User: How does this starting design, a 92-residue minibinder, sit on Campylobacter 3'(2'),5-bisphosphonucleoside 3'(2')-phosphohydrolase?

Starting design: MSDKYVDLLIEELRDMLEEIKELVKEFDDSDEKSFEVAELIEEFEKLVENFEEEFKSGKADGKEFYKKFIKLFNKFEKIIDELEDEIVEDLR

Target: MQNLNELLNLAKLAAIKAGDEIMKFYAHKGFDDETLAARSTLSESVCGKNGRDFEVNLKTDHSPVTSADLAANAAIFETLKSSQIPICSEEKILGESARTFWLIDPLDGTKDFISGSGEFCVCIALIEDGRPALGVIYVPVTGEIYSAAKGGQTQKELYENGAFIPQTLAAKERAPQTIISGKRGKNVTAGKLATALNFDIARLSSAIKYCRIAENIAGAYMRYSPSSIWDNAAGEMIAAGAGAKMIDLATLKAPIYDAASLKNNEFIVIAKDFLDREDEILRAIKELNL

This is the structural model for those sequences.
Amino acid sequence: MQNLNELLNLAKLAAIKAGDEIMKFYAHKGFDDETLAARSTLSESVCGKNGRDFEVNLKTDHSPVTSADLAANAAIFETLKSSQIPICSEEKILGESARTFWLIDPLDGTKDFISGSGEFCVCIALIEDGRPALGVIYVPVTGEIYSAAKGGQTQKELYENGAFIPQTLAAKERAPQTIISGKRGKNVTAGKLATALNFDIARLSSAIKYCRIAENIAGAYMRYSPSSIWDNAAGEMIAAGAGAKMIDLATLKAPIYDAASLKNNEFIVIAKDFLDREDEILRAIKELNL
Amino acid sequence: MSDKYVDLLIEELRDMLEEIKELVKEFDDSDEKSFEVAELIEEFEKLVENFEEEFKSGKADGKEFYKKFIKLFNKFEKIIDELEDEIVEDLR
């Protein structure tokens, strides 16, 4: 088996190349102030952070989001093939159990690509015996890249002008009493849990939610709806490398990532600072008849 | 603008509208949210009618269609979040 550090570096390269392909299709130009005001105001990374205008390319024979997803998938496959490890992706499933495989979501957060919020990312994980051995999450709009391998700590870097620039991971010394959930529905359950625990609730899209747990921006992330294994594996590794714990709510154990079944049960991710309250949190979930 | 891309955008709005319709069932018919849902349905239907008219004329303007899509998308997203917050608050 190749060195995990070498494979992590390969996955980082693959994520960057995928992001470069995505950004070819993620363009918003020629929009006036009224159009810009109609965009989501929840993300400053698209318009305000870099000062750039983006324009959706509406002239292709494929949709911009489909073209971005396919191009990103191809870039990841081309880069990872040198590892000689099987690849399972949302665009091309493996379809059978494997002991060791890459698990990728080339473009996580397609609705956020479409809306122009910028809350989309590339997710790459290596799975060994049903568990993540390494993970990478790359946010092309901001250039932020998160990486971790088992036995090590999560690293945050800024990819800029061909270089990886180390960043401080933790935004706060301690995580606040905040639960994050997704956007655009199916979050009443997370809201009920927040109320029961006297936590605040915040909404964010895509696997970037795992990055916010790793950064101490939120204390927990709950998903009480089905999801696919490629949505979560890289995120679990990123969160775990910062001391967080992801719990499958059906089994009360760590999730299993199986290329034959492709689905994850409902889950909660608990930040390091709240692990001493794990039993309280799980009891509250049970009492809500979840 | 390809037909597949337009279909994707419209389907996203339909999904969000269905979520709004499900959430609004937790409120009285006279509530402001019920009126907001009715207004959003009307705006969505007008968007689809205008697009079909532009197709018939051969003058479909993808930039103007996308502009209308973003406006409705942001409005739907905000309403979904507000409805969920109100449902949770009402359980206290």

Advisor: It lies against the target with helices 1 and 3. The binder's L8, Y66, F69, I70 and F73 gather around target I114 and S115, while its E12, E19, E77, D81, E84 and D85 pair with target lysines and arginines. The structures and binding outcomes here are all predictions, with no experimental measurements behind them.

User: The first step changes I to N at position 70 and E to Q at position 77. What happens?

Advisor: Both sit in binder helix 3, where I70 rests against target S115 and E77 forms a salt bridge with target R184. The pair is predicted to destabilize the complex severely, leaving no reliable placement for the binder. Losing a nonpolar contact or a charge pair could each be responsible. The starting design remains the current lead.

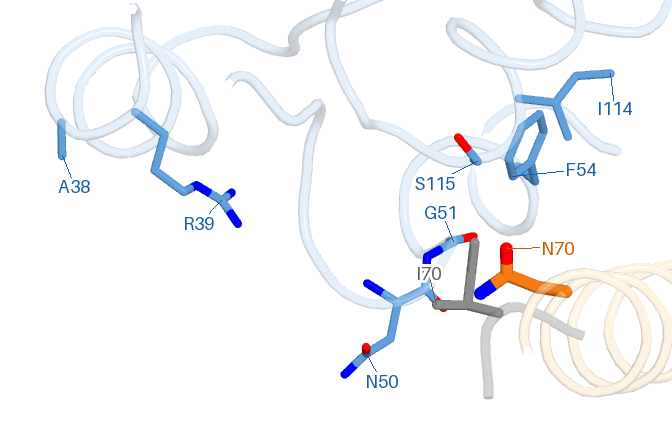
I to N at position 70, with the old side chain gray, the new one orange and target residues, including I114 and S115, blue. Dashes in these pictures mark polar contacts in a single prediction; the description keeps to bonds found in a majority of the models.

User: What about F to S at position 73?

Advisor: F73, on helix 3, lies against target S115 and R184. The variant scores far below the current lead and has no dependable pose. Serine is probably too small to fill the space that the ring occupies between those residues.

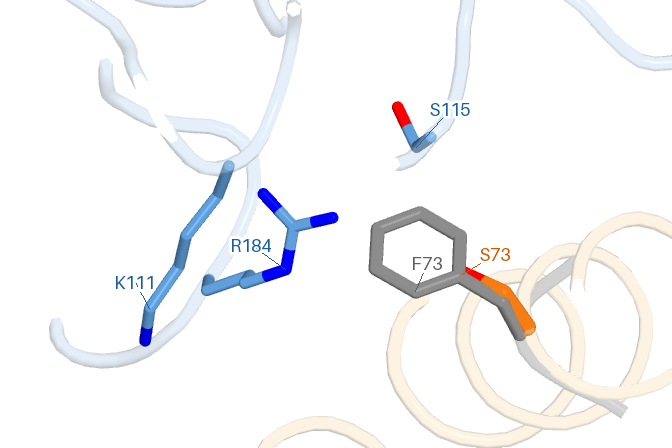
F to S at position 73, with target K111, S115 and R184.

User: And M to Q at position 16?

Advisor: M16 reaches from helix 1 to target R184. Predicted affinity decreases sharply, and the binder's position becomes uncertain. Glutamine is similar in length but polar, which suggests that the arginine's hydrocarbon stem favors a nonpolar neighbor here.

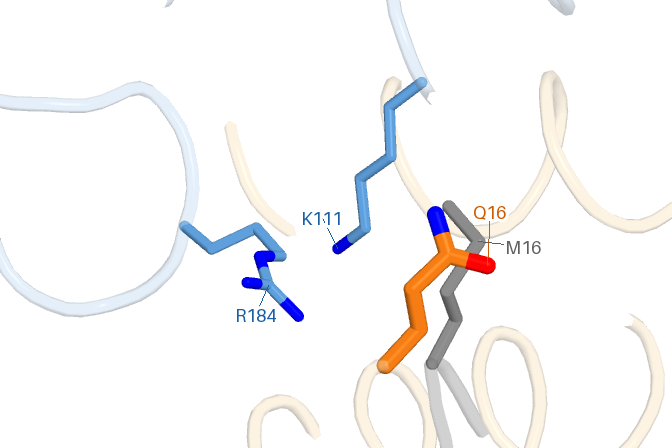
M to Q at position 16, with target K111 and R184.

User: How does D to F at position 81 fare alongside E to D at position 84?

Advisor: Both helix 3 residues form salt bridges with target R203, and E84 also hydrogen-bonds to the backbone of target K186 and N187. This design is far less likely to bind, by the model. No trustworthy pose emerges. Removing one acid and shortening the other may undo that polar network, though their effects cannot be separated here.

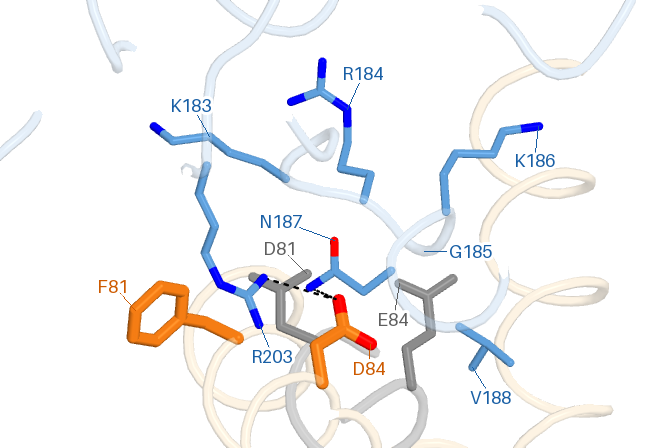
D to F at position 81 and E to D at position 84, with target K183 through V188 and R203.

User: What does E to D at position 19 do?

Advisor: E19, on helix 1, touches target G185 and holds target K186 through a salt bridge and a backbone hydrogen bond. The mutation is expected to hurt. D19 only grazes target R184, and the binder shifts, separating its M16 from R184 and its Y66 from target F31, although its E84 gains a hydrogen bond to the G185 backbone. The charge is unchanged, so shorter reach is the likely problem.

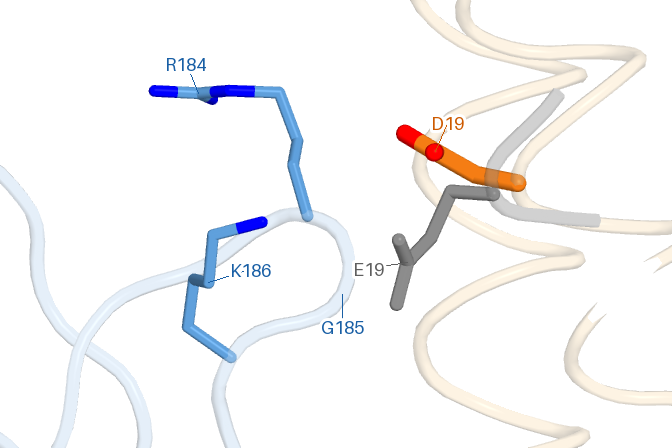
E to D at position 19, with target R184, G185 and K186.

User: And D to E at position 85?

Advisor: D85, on helix 3, makes a salt bridge with target R203. Predicted affinity decreases greatly, and the binder cannot be placed with confidence. The longer acid may fit poorly, but the contacts do not explain so large a loss.

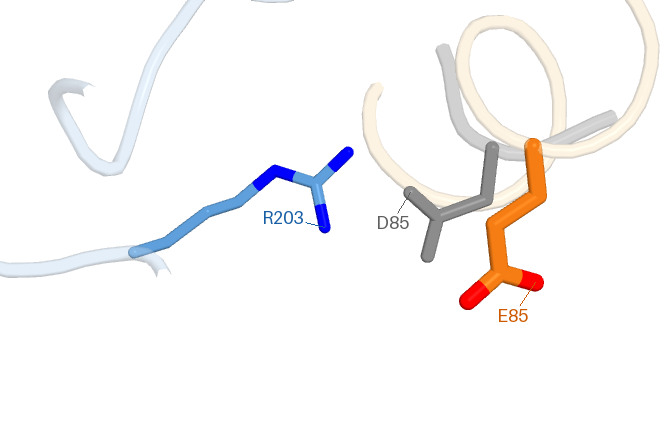
D to E at position 85, with target R203.

User: The next step combines G to A at position 62 with D to F at position 81. How does it compare?

Advisor: In helix 3, G62 only brushes target L58, while D81 pairs with target R203. The combination scores below the current lead. A62 has no lasting contact, and F81 lies against target K183 and R203 without the salt bridge. The binder moves: its D3 gains hydrogen bonding to target S63, its Y5 trades target S63 and P64 for V65, and its M16 leaves target R184. The missing charge is a plausible cause, but the alanine may contribute.

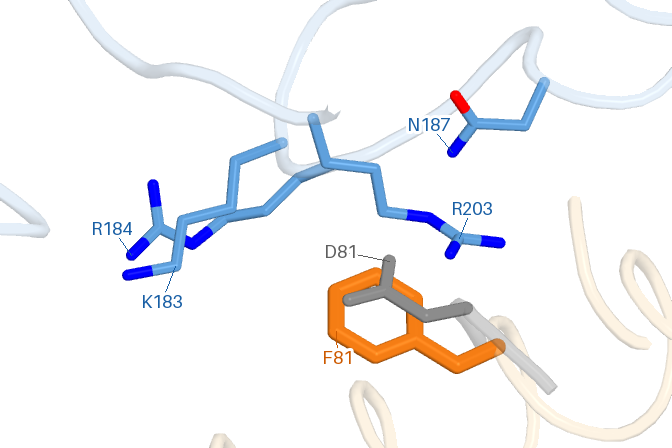
D to F at position 81, with target K183, R184, N187 and R203.

User: What follows from E to K at position 12?

Advisor: E12, on helix 1, lies along target K111 and forms a salt bridge with it. The mutation is predicted to destabilize the complex strongly, with no reliable bound arrangement. A lysine facing another lysine probably brings charge repulsion.

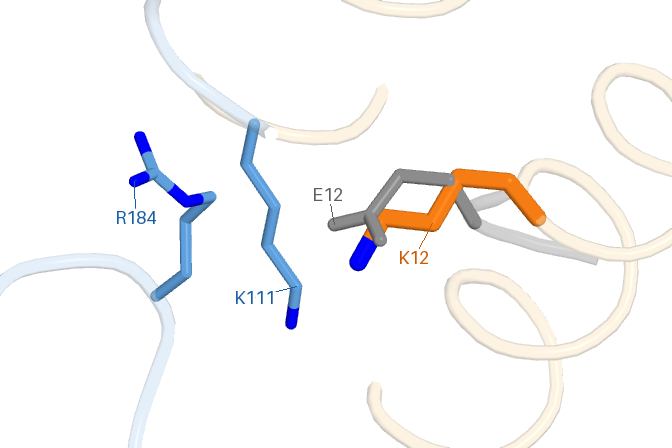
E to K at position 12, with the variant laid onto the earlier design's pose beside target K111 and R184.

User: What about L to Q at position 8 with K to R at position 67?

Advisor: L8, on helix 1, sits against target I114, and K67, on helix 3, just reaches target D32. Together the mutations are expected to hurt. Neither new side chain keeps a steady contact. The pose changes, and although binder F73 gains target K111, Y5 loses target P64, and Y66 loses target F31 and its hydrogen bond to the I114 backbone. Reduced nonpolar cover on I114 seems the likelier cause, though neither mutation is tested alone.

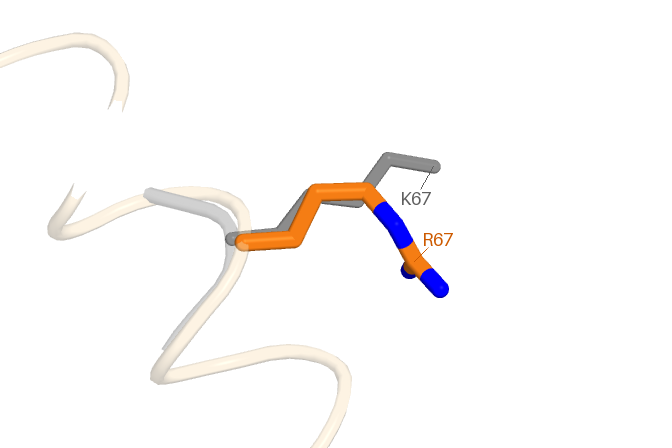
K to R at position 67, with the old binder laid onto the new pose and no target residue close enough to draw.

User: And D to E at position 81?

Advisor: D81 touches target R203 and pairs with its charge in the current lead, still the starting design. Predicted affinity increases. E81 keeps both interactions, and binder E84 gains a further hydrogen bond to target N187. The extra length may let the neighboring acids settle more comfortably. This design becomes the current lead.

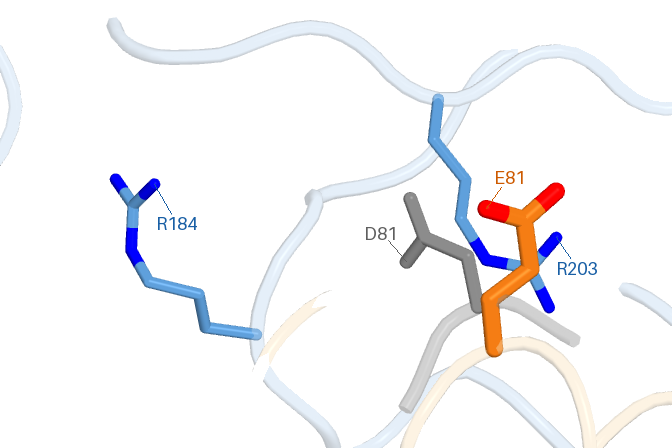
D to E at position 81, with target R184 and R203.

User: What happens with E to L at position 12 and E to Q at position 26?

Advisor: Both are in helix 1, where E12 has its salt bridge to target K111 and E26 has no regular target partner. This design is more likely to bind, by the model. L12 lies against target K111 and I114, while Q26 stays off the interface. The salt bridge thus appears dispensable: leucine may replace it with nonpolar contact while avoiding the repulsion suspected for lysine. Q26 could also contribute, and both mutations carry forward.

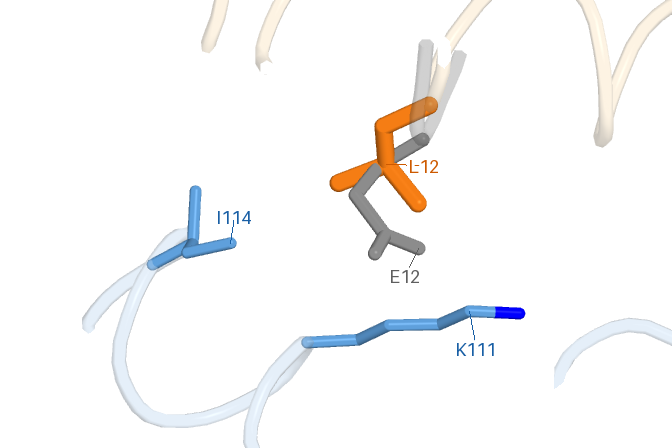
E to L at position 12, with target K111 and I114.

User: How about D to F at position 85?

Advisor: D85 is one of the helix 3 acids paired with target R203. The variant scores below the current lead. F85 finds no stable contact with the target. Since glutamate also fares poorly here, the position seems to need both the charge and the short reach of aspartate.

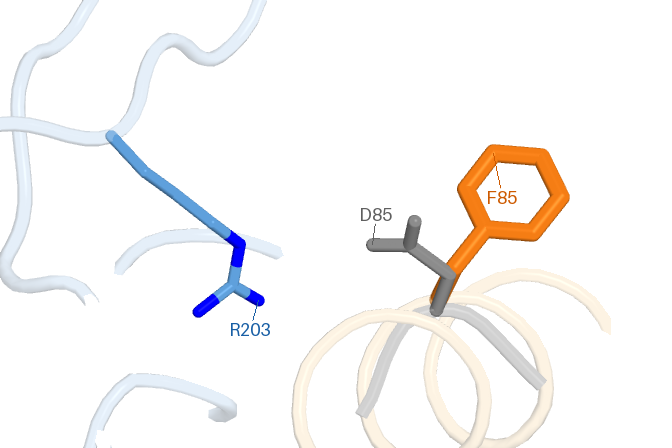
D to F at position 85, with target R203.

User: And Y to L at position 66 together with E to Q at position 81?

Advisor: On helix 3, Y66 touches target F31 and hydrogen-bonds to the backbone of target I114, while E81 lies against target R203. Predicted affinity decreases. L66 makes no consistent contact, and Q81 stays beside R203 while hydrogen-bonding to the backbone of target K183. The binder shifts, bringing its L9 to I114 and its E77 to K183 but taking its I70 off target S115. The loss of the tyrosine, the charge or both could explain the result.

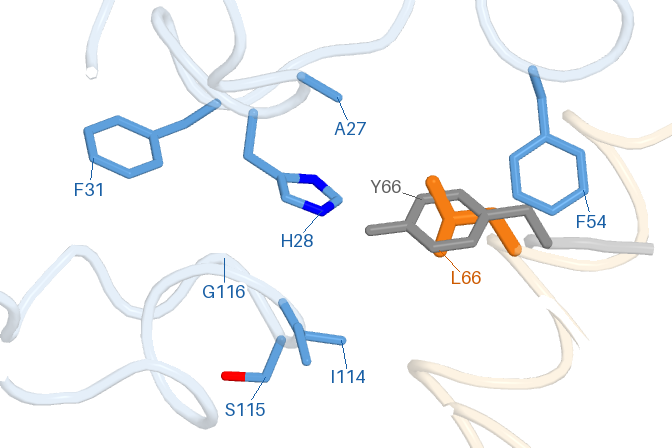
Y to L at position 66, with target residues including H28, F31 and I114.

User: What does E to K at position 77 do?

Advisor: E77, on helix 3, runs alongside target R184 in a salt bridge. The mutation is expected to hurt badly, and no credible pose remains. Lysine probably repels the arginine. The earlier variant containing Q77 is also consistent with a need for an acid here.

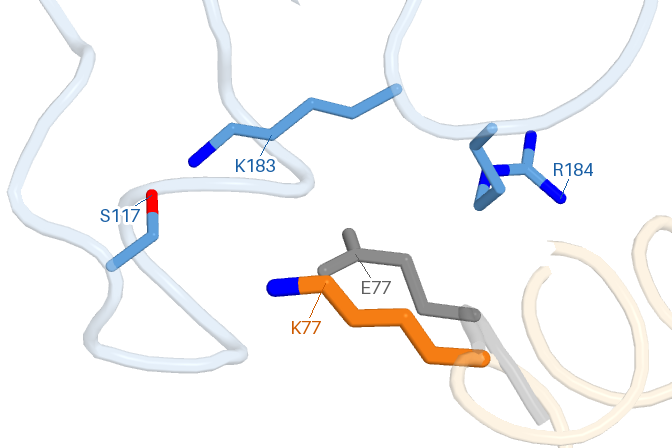
E to K at position 77, with target S117, K183 and R184.

User: And L to S at position 91?

Advisor: L91, at the end of helix 3, leans on target K192. The mutation is predicted to stabilize the complex. S91 only skims K192, but binder S2 gains a backbone-to-backbone hydrogen bond with target L58, and binder M1 and R92 regain their starting contacts with target L58 and T195, respectively. A smaller residue may let the ends settle, though the contacts give no clear mechanism. S91 joins the current lead.

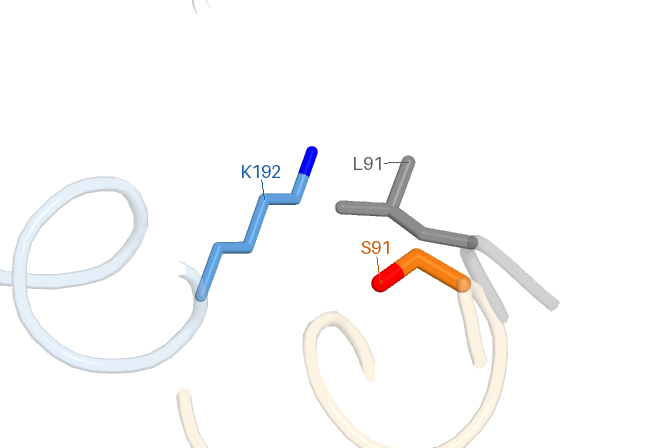
L to S at position 91, with target K192.

User: What about Y to F at position 5 with E to D at position 19?

Advisor: On helix 1, Y5 nestles against target V56, S63 and P64, and E19 engages target G185 and K186. The pair is less likely to bind, by the model. F5 keeps S63 and P64 but exchanges V56 for target F54. D19 loses the hold on K186 and hardly reaches target R184, while binder E84 gains a hydrogen bond to the G185 backbone. Aspartate alone is unfavorable in the earlier step, so it is the likely cause, and the effect of F5 stays unclear.

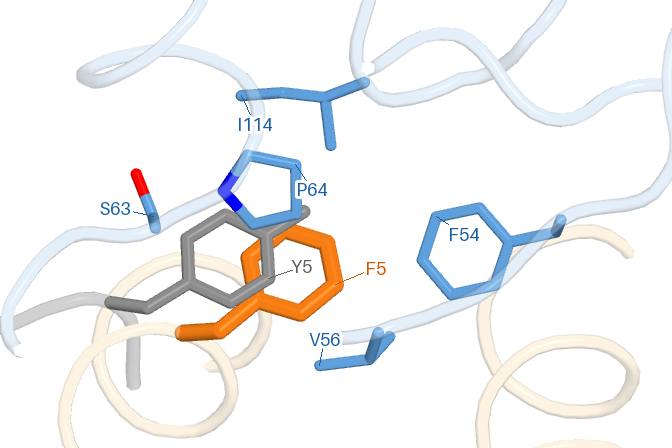
Y to F at position 5, with target F54, V56, S63, P64 and I114.

User: Which design comes out best overall?

Advisor: It carries E to L at position 12, E to Q at position 26, D to E at position 81 and L to S at position 91. It scores far above the starting design, and its interface is predicted with confidence.

Final design: MSDKYVDLLIELLRDMLEEIKELVKQFDDSDEKSFEVAELIEEFEKLVENFEEEFKSGKADGKEFYKKFIKLFNKFEKIIEELEDEIVEDSR

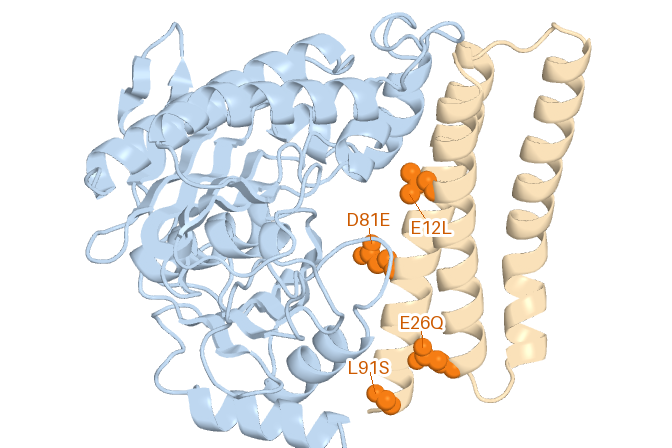
The whole final complex, with the target pale blue, the binder pale orange and the side chains that differ from the start as orange spheres.

User: What does this target want from a binder?

Advisor: The predictions favor acids of particular lengths facing the target's basic residues: binder E19 at target K186, E77 at target R184, and E81, E84 and the shorter D85 around target R203. They also favor nonpolar or aromatic side chains, with binder L8, L12, Y66 and I70 around target I114 and S115, and M16 and F73 against target R184. Support for L8, L12, Y66, I70 and E84 comes from paired mutations and is less certain. At the edge of the interface, serine is preferred to leucine at binder position 91.

In the binder, the predictions argue against positive charge at positions 12 and 77, polar replacements for M16 and F73, and phenylalanine in place of the acids facing target R203. They also discourage treating aspartate and glutamate as interchangeable: positions 19 and 81 favor the longer acid, and position 85 the shorter.